The starting design is a nanobody that sits with its CDR2 and CDR3 loops against a strand of the target, small ribosomal subunit protein uS19c, and against the loops and helices around that strand.

Target sequence: MARSSKRGPFVANHLIREIRNLNIQKKRKLITTWSRASAIVPIMIGHTIAVHNGREHLPIYVTDRMVGHKLGEFVPTRNFRGHAKSDKGSRR

Starting nanobody: QVQLVESGGGMVQPGGSLRLSCAASGFTLSSYAMSWVRRAPGKGPEWVSYIITEDDITIYADSVKGRFTISRDNAKNTLYLQMNSLKPEDTALYYCARGVIGLLYLADYWGQGTQVTVSS

Folding the sequences together gives this model.
Amino acid sequence: MARSSKRGPFVANHLIREIRNLNIQKKRKLITTWSRASAIVPIMIGHTIAVHNGREHLPIYVTDRMVGHKLGEFVPTRNFRGHAKSDKGSRR
Amino acid sequence: QVQLVESGGGMVQPGGSLRLSCAASGFTLSSYAMSWVRRAPGKGPEWVSYIITEDDITIYADSVKGRFTISRDNAKNTLYLQMNSLKPEDTALYYCARGVIGLLYLADYWGQGTQVTVSS
Repeated sequence: MARSSKRGPFVANHLIREIRNLNIQKKRKLITTWSRASAIVPIMIGHTIAVHNGREHLPIYVTDRMVGHKLGEFVPTRNFRGHAKSDKGSRR
Repeated sequence: QVQLVESGGGMVQPGGSLRLSCAASGFTLSSYAMSWVRRAPGKGPEWVSYIITEDDITIYADSVKGRFTISRDNAKNTLYLQMNSLKPEDTALYYCARGVIGLLYLADYWGQGTQVTVSS
């Protein structure tokens, strides 16, 4: 069939190791990664991951609803600085 | 009604210090990631600092690391930014912002801002 019979999500090795280590230590700290292609898996819930968008690392807090998506889906590669037309600053 | 009100801005000489306050109402501040965002004249918004709910993880822009400290007082529902060793390039309108759940670099609410001016 497909050359790869494994259909599990891709997660960069360094990312999965760091999260596992932090979970074992019962610690939370900022995790920095360039891996936009990594899937979000349940062990990541509650961690803060700063994901590179081509220019800078943007922090996301992993929620239950993000599981199954890729990190890069939550970190746009442009217009992050809010070229929004209505930058009111009081409420949205 | 969610409301954020910034205060504590002013004019200060280079090397000086200011402490900004952000009084939050309509929500429990400790339940959200909070941030300080600044807009220098003629520039777009720049995220200065974040404070995350879990374990009070703090994140700083490289330009302010070591000089600025974000903190909060949950009893007063108030966010703070202690700014030390101020430089002219820190001159900006400073906003307190409530982070969108999950996407901490976005805000769903912020105040009207407080002006910080650093000049001789």

Residues are numbered sequentially along each chain, not by an antibody scheme. In CDR3, Gly102 and Leu104 form main-chain hydrogen bonds with target Tyr61 and Pro59, respectively, while Leu103, Leu104 and Tyr105 cover a largely nonpolar surface. CDR2 reaches target Arg28, Lys29, Leu30, Pro59 and Tyr61, and framework Trp110 meets target Gly89 and Ser90. All structures and effects described here are computed, and none has been confirmed by experiment.

The first variant, p.Gly102Gln, scores level with the starting design. This CDR3 position keeps its main-chain bond to target Tyr61, and the new side chain hydrogen-bonds to target Thr63 and lies against it and Met66. The added contacts bring no evident benefit, perhaps because ordering and desolvating a flexible amide has a cost. The starting sequence remains the working design.

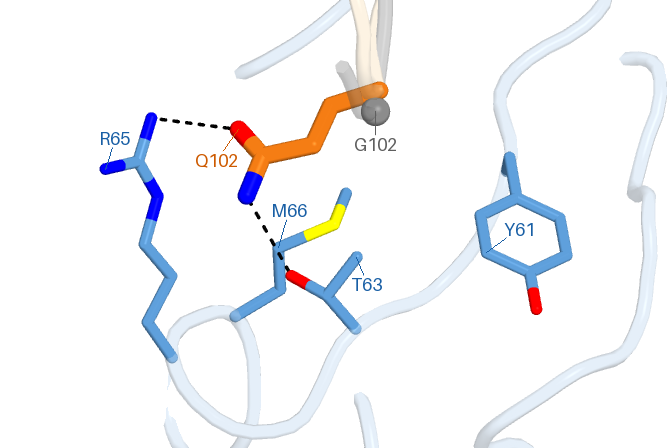
The p.Gly102Gln replacement, with the old residue in gray, the new side chain in orange, and target Tyr61, Thr63, Arg65 and Met66 in blue. Only one of the repeated predictions is pictured each time, with dashes for its possible hydrogen bonds; the description keeps to bonds found in a majority of the models.

The combination p.Tyr50Ile + p.Leu104Trp + p.Ala107Tyr is expected to be a much weaker binder. In the working design, Tyr50 of CDR2 rests on target Pro59, Leu104 lies along target Pro59, Ile60 and Tyr61, and Ala107 has no lasting partner. The variant cannot be placed reliably on the target. Crowding by the larger CDR3 side chains is plausible, but no single replacement can be blamed.

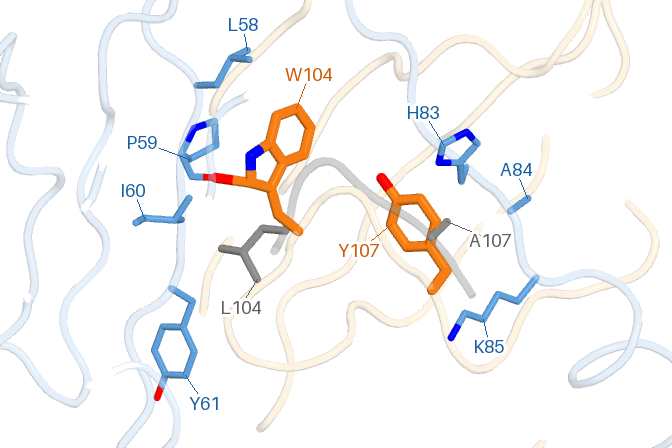
The p.Leu104Trp + p.Ala107Tyr replacements beside target Leu58 to Tyr61 and His83 to Lys85.

The calculation disfavors p.Ile101Gln. The original CDR3 isoleucine only grazes target Thr63, yet with glutamine the binding geometry becomes uncertain. So marginal a contact does not explain the loss; the branched side chain may instead help shape the loop.

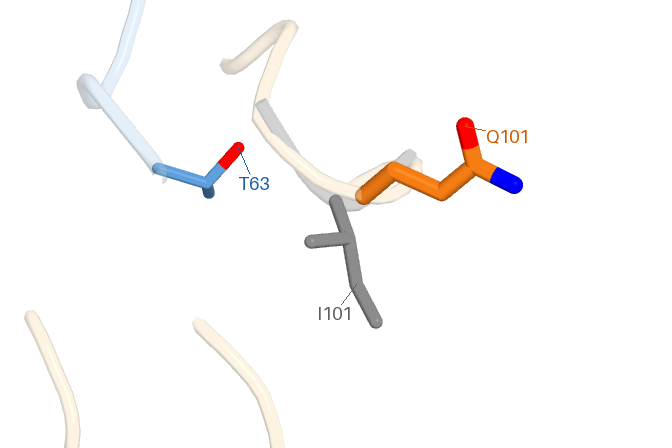
The p.Ile101Gln replacement near target Thr63.

In CDR2, p.Glu54Asp has an essentially neutral predicted effect. Glutamate leans on target Tyr61, whereas the shorter aspartate finds no consistent partner, and neighboring binder Asp55 loses its contact with target Arg28. These contacts seem to contribute little at this stage, and Glu54 stays.

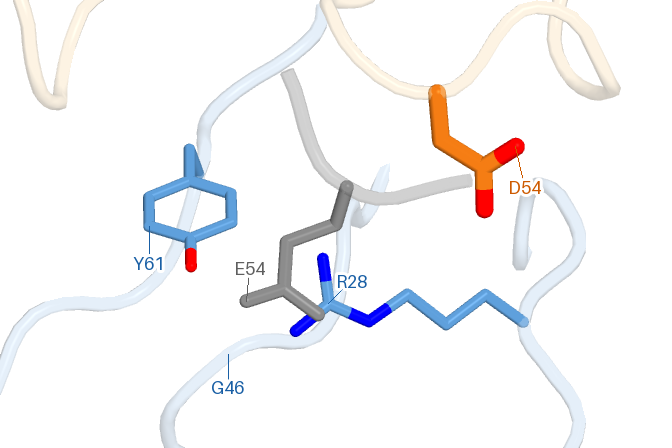
The p.Glu54Asp replacement with target Arg28, Gly46 and Tyr61.

At the same position, p.Glu54Met scores about the same as the working design. Methionine gives up the contact with target Tyr61 and merely brushes target Arg28. Since both shortening the side chain and removing its charge are tolerated, the position appears peripheral. The replacement is not adopted.

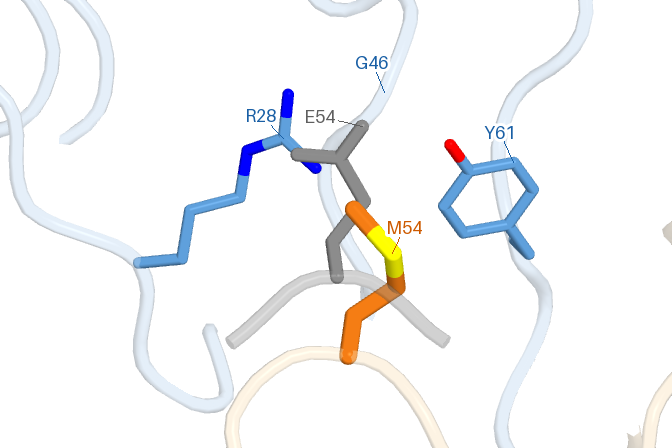
The p.Glu54Met replacement with target Arg28, Gly46 and Tyr61.

The predicted effect of p.Ile59Val is negative. Binder Ile59, in CDR2, spans target Leu30 and Pro59, and the valine variant has no dependable modelled position. Valine keeps the branching and nonpolar character but is a carbon smaller, which suggests that this gap needs the full reach of isoleucine.

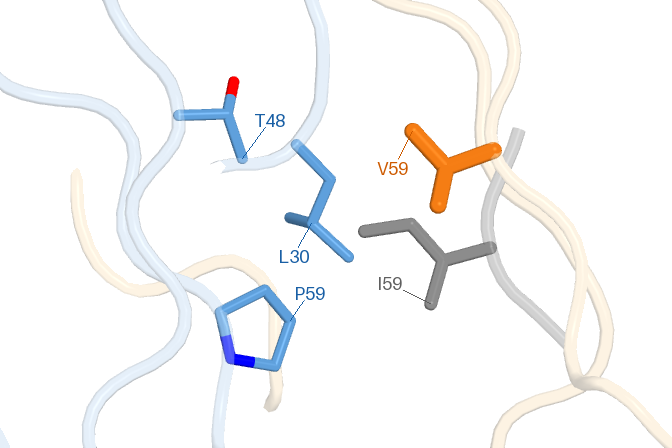
The p.Ile59Val replacement among target Leu30, Thr48 and Pro59.

The variant p.Thr53His + p.Gly99Arg + p.Tyr105Trp scores far above the working design and takes its place. The nanobody shifts on the target, and positions that had no regular partner become engaged: His53 in CDR2 lies against target Tyr61, and Arg99 in CDR3 forms a salt bridge with target Asp87. Like the tyrosine before it, Trp105 touches target Leu58, Pro59, Pro76 and Phe80 and hydrogen-bonds to the backbone of Phe74. It exchanges packing against target Ile60 for Phe74 and Val75, and adds a main-chain bond to Pro59. Ring packing, charge pairing and the new seating could each contribute, and this variant does not separate them.

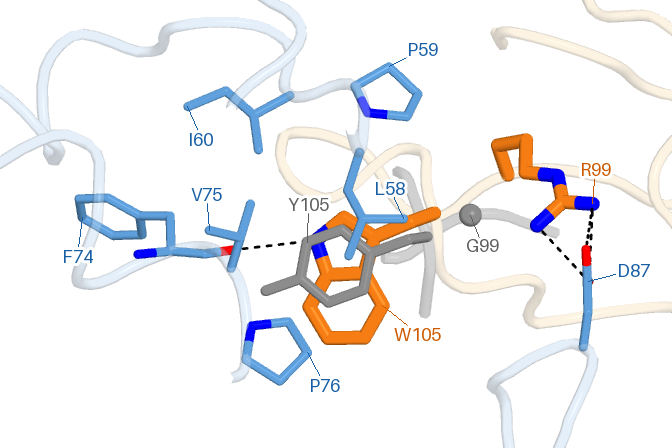
The p.Gly99Arg + p.Tyr105Trp replacements with target Leu58 to Ile60, Phe74 to Pro76, and Asp87.

Within CDR3, p.Gly102Trp + p.Leu104Trp + p.Trp105Ser is strongly disfavored by the calculation. Each of the original residues bonds through its main chain to the target strand, and no credible complex emerges once they are replaced. Bulky rings at 102 and 104 may obstruct that pairing, while serine is too small to cover the surface under Trp105.

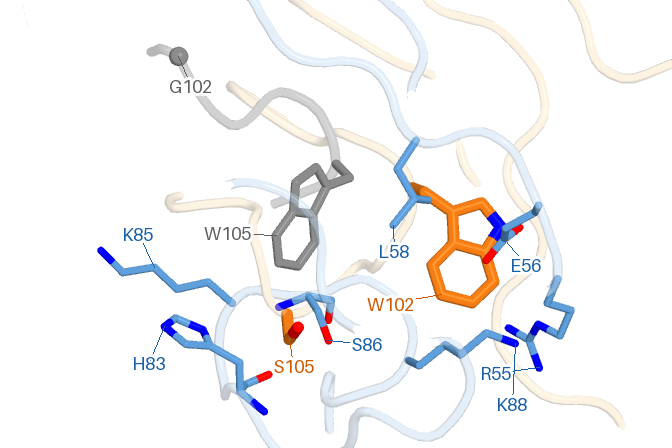
The p.Gly102Trp + p.Trp105Ser replacements, overlaid on the working design's pose, with target residues including Arg55, Leu58, His83 and Lys85.

With p.Ile52Phe, the nanobody is expected to be a far weaker binder. In the working design, this CDR2 isoleucine sits against target Tyr61. Phenylalanine could in principle pair with that ring, but the variant's placement is unresolved. The space probably suits a compact aliphatic group better than a longer, rigid aromatic one.

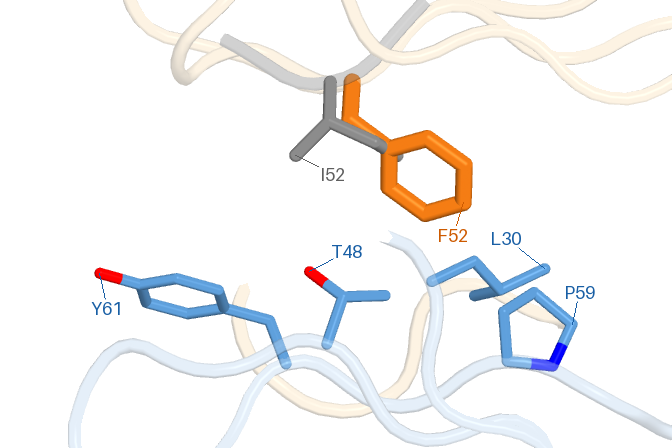
The p.Ile52Phe replacement with target Leu30, Thr48, Pro59 and Tyr61.

Also in CDR2, p.Ile57Leu is favored by the calculation and joins the working design. Isoleucine touches both Arg28 and Lys29 in a target loop, whereas leucine keeps only Lys29, so the contacts do not account for the gain. Moving the branch point away from the backbone may let the side chain settle more comfortably beside the lysine's hydrocarbon stem.

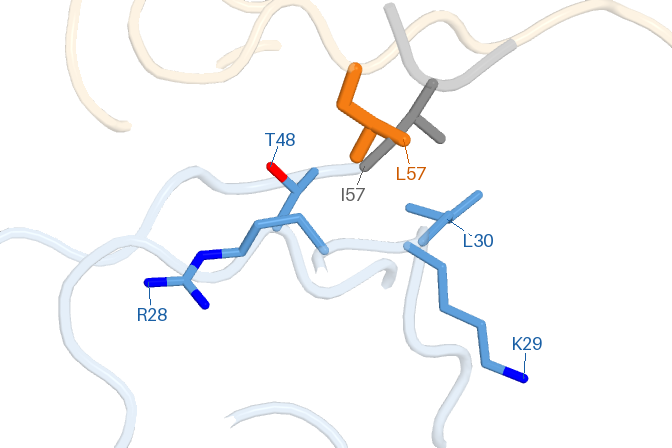
The p.Ile57Leu replacement beside target Arg28, Lys29, Leu30 and Thr48.

For p.Leu57Tyr + p.Gly102Ile + p.Leu104Trp, the predicted effect is strongly negative. The variant adds bulk both where Leu57 meets target Lys29 and where Gly102 and Leu104 pair with the target strand. Its own contacts cannot be assigned with confidence. Tryptophan at 104 again accompanies a large loss, though always alongside other replacements.

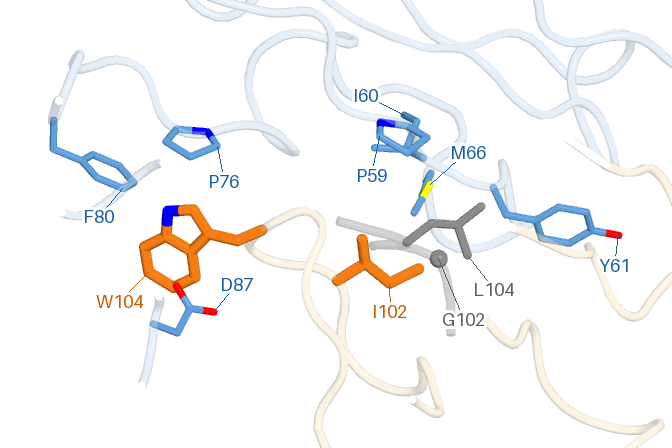
The p.Gly102Ile + p.Leu104Trp replacements, overlaid on the working design's pose, with target residues including Pro59 to Tyr61 and Met66.

The variant p.Leu57Phe + p.Leu104Gln + p.Trp105Met scores far below the working design. It puts a ring at the position facing target Lys29, a polar amide where leucine covered target Pro59 to Tyr61, and a flexible chain in place of the indole. No trustworthy arrangement results. Poorer nonpolar coverage of the strand is a reasonable inference, although the individual effects are unknown.

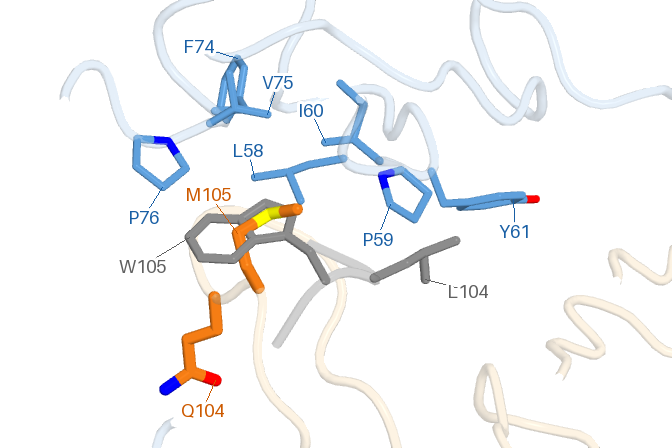
The p.Leu104Gln + p.Trp105Met replacements, overlaid on the working design's pose, with target Leu58 to Tyr61 and Phe74 to Pro76.

The reversion p.Trp105Tyr is neither favored nor disfavored. Tyrosine preserves the hydrogen bonds to the target backbone at Pro59 and Phe74, and trades target Val75 for Ile60 and Phe80. Elsewhere, binder Leu57 reaches target Arg28, Leu106 meets target Ser86, and Ala107 forms a main-chain bond with target Lys85. Either aromatic residue seems to serve, which hints that the earlier large gain owes more to His53, Arg99 or both. Trp105 is retained.

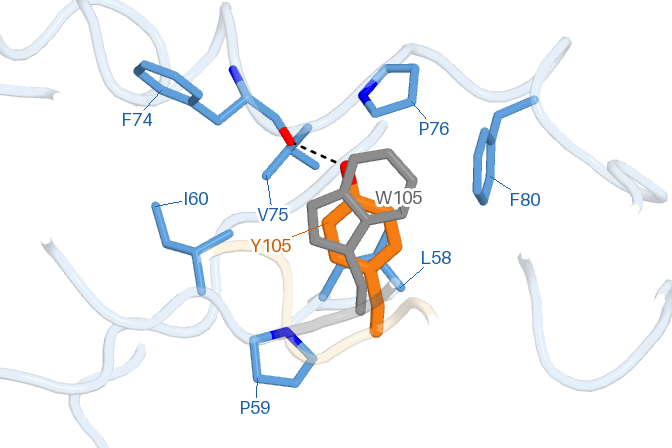
The p.Trp105Tyr replacement with target Leu58 to Ile60, Phe74 to Pro76, and Phe80.

A nanobody carrying p.Gly102Phe is expected to be a weaker binder. The main-chain bond to target Tyr61 survives, the ring meets target Met66 and Phe74, and binder Leu106 gains contact with target Ala84. These additions do not explain a decline. Because glutamine was tolerated here earlier, glycine is probably not essential, but a bulky ring may strain the loop.

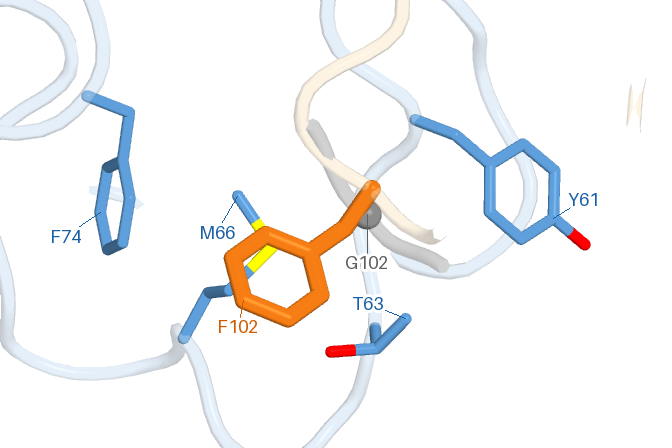
The p.Gly102Phe replacement with target Tyr61, Thr63, Met66 and Phe74.

The calculation heavily disfavors p.Gly102Phe + p.Leu104Arg + p.Trp105Val. The original residues hold CDR3 along target Pro59 to Tyr61, and the variant finds no well-defined seat. Phe102 is already unfavorable alone; a charge at the nonpolar 104 site and a much smaller side chain at 105 plausibly deepen the loss.

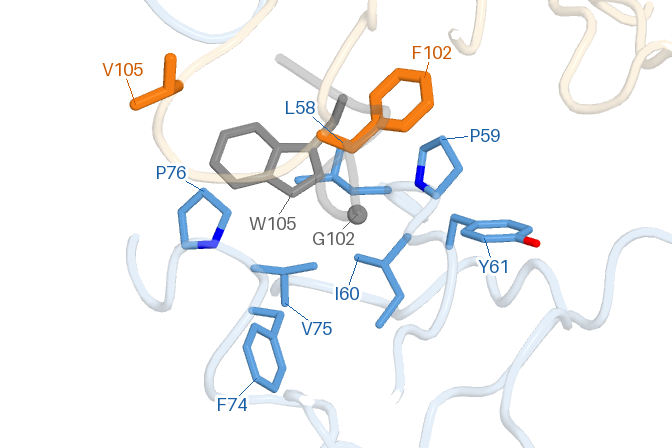
The p.Gly102Phe + p.Trp105Val replacements, overlaid on the working design's pose, with target Leu58 to Tyr61 and Phe74 to Pro76.

The replacement p.Leu103Phe leaves the prediction practically unchanged. Both side chains rest against Phe74 in a target helix, suggesting that either kind of nonpolar surface suffices. Binder Leu57 picks up target Arg28 and Leu106 picks up target His83 and Ser86, without evident advantage. The working design keeps Leu103.

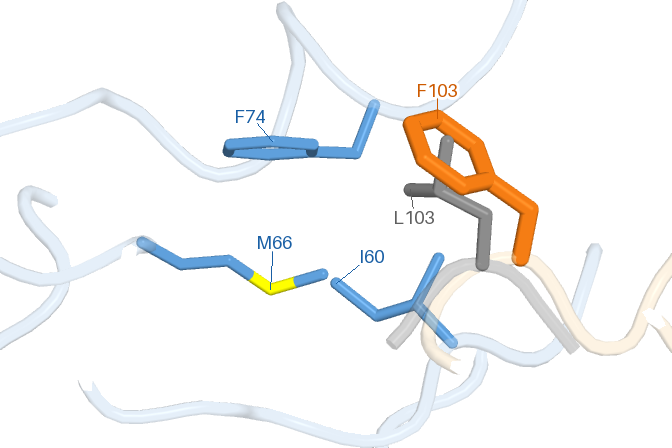
The p.Leu103Phe replacement near target Ile60, Met66 and Phe74.

On its own, p.Trp105Ile has a large negative predicted effect. Tryptophan spreads across target Leu58, Pro59, Val75 and Pro76 and bonds to the backbone at Pro59 and Phe74; with isoleucine, the complex is poorly determined. Hydrophobicity alone appears insufficient. Tryptophan and tyrosine both offer a broad ring and a side-chain hydrogen-bond donor, and isoleucine has neither.

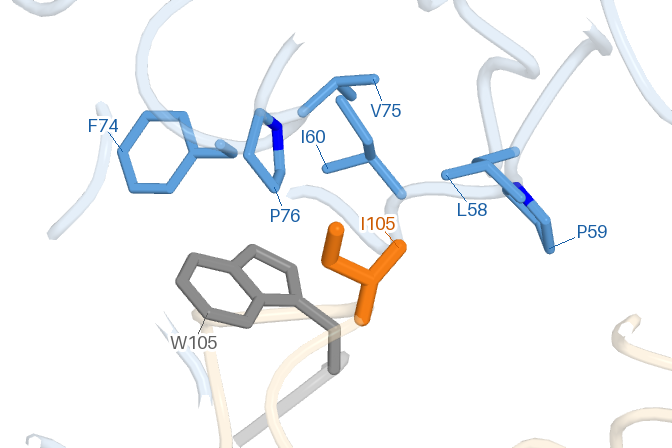
The p.Trp105Ile replacement with target Leu58 to Ile60 and Phe74 to Pro76.

At the adjacent position, p.Leu104His scores far below the working design. Leucine fits against target Pro59, Ile60 and Tyr61 while its main chain bonds to Pro59, and the histidine variant yields no reliable binding mode. A flat, polar imidazole likely matches this surface poorly and may unsettle the backbone pairing too. That reading agrees with the losses in every combination that replaces Leu104.

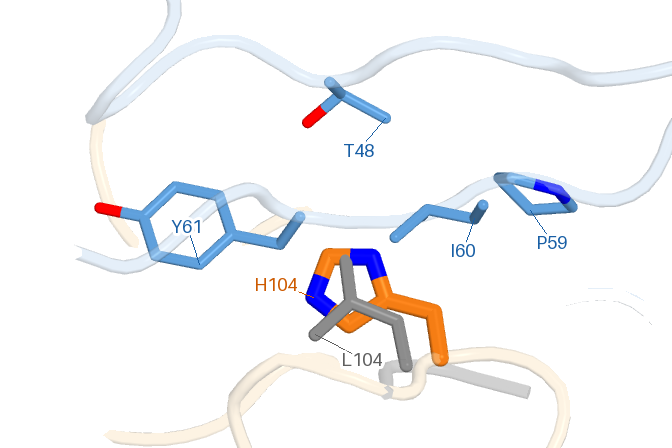
The p.Leu104His replacement with target Thr48, Pro59, Ile60 and Tyr61.

The CDR2 variant p.Tyr50Glu + p.His53Arg + p.Glu54Leu is expected to be a much weaker binder. In the working design, Tyr50 covers target Pro59 while His53 and Glu54 touch target Tyr61; the new residues cannot be located with any assurance. Position 54 tolerated other changes earlier, so suspicion falls on the exchange of rings for charged chains at 50 and 53, though neither is isolated.

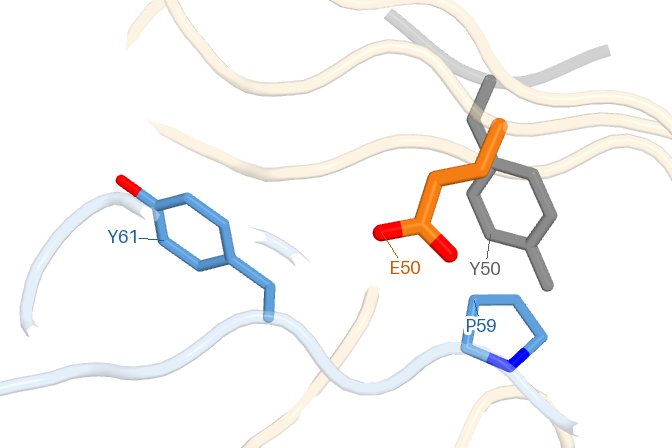
The p.Tyr50Glu replacement beside target Pro59 and Tyr61.

The best design overall carries p.Thr53His + p.Ile57Leu + p.Gly99Arg + p.Tyr105Trp. It scores far above the starting design, and its interface is predicted with moderate confidence.

Final nanobody: QVQLVESGGGMVQPGGSLRLSCAASGFTLSSYAMSWVRRAPGKGPEWVSYIIHEDDLTIYADSVKGRFTISRDNAKNTLYLQMNSLKPEDTALYYCARRVIGLLWLADYWGQGTQVTVSS

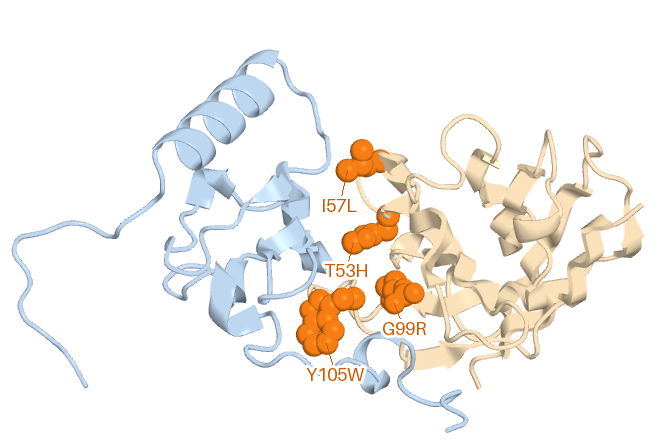
The whole final complex, with the target in pale blue, the nanobody in pale orange, and the side chains that differ from the start as orange spheres.

Against this target, the predictions favor a binder that pairs its CDR3 backbone with target Pro59 and Tyr61 and covers the nonpolar surface alongside. Binder positions 104 and 105 are central: leucine at 104, and at 105 an aromatic hydrogen-bond donor, tryptophan or tyrosine, that reaches the backbone of target Phe74. Position 103 accepts leucine or phenylalanine, position 102 accepts glycine or glutamine, and 101 does better with isoleucine than with glutamine.

In CDR2, the favored pattern is Ile52 against target Tyr61, Leu57 against target Lys29 and Ile59 against target Leu30. The final model also has binder Tyr50 on target Pro59 and a salt bridge from binder Asp55 to target Arg28, while position 54 appears permissive. His53 and Arg99 are worth keeping as part of a favored combination, although only His53 retains a steady target contact in that model. The predictions argue against phenylalanine at 52 or 102, a shorter side chain at 59, a polar or oversized residue at 104, and loss of the ring at 105.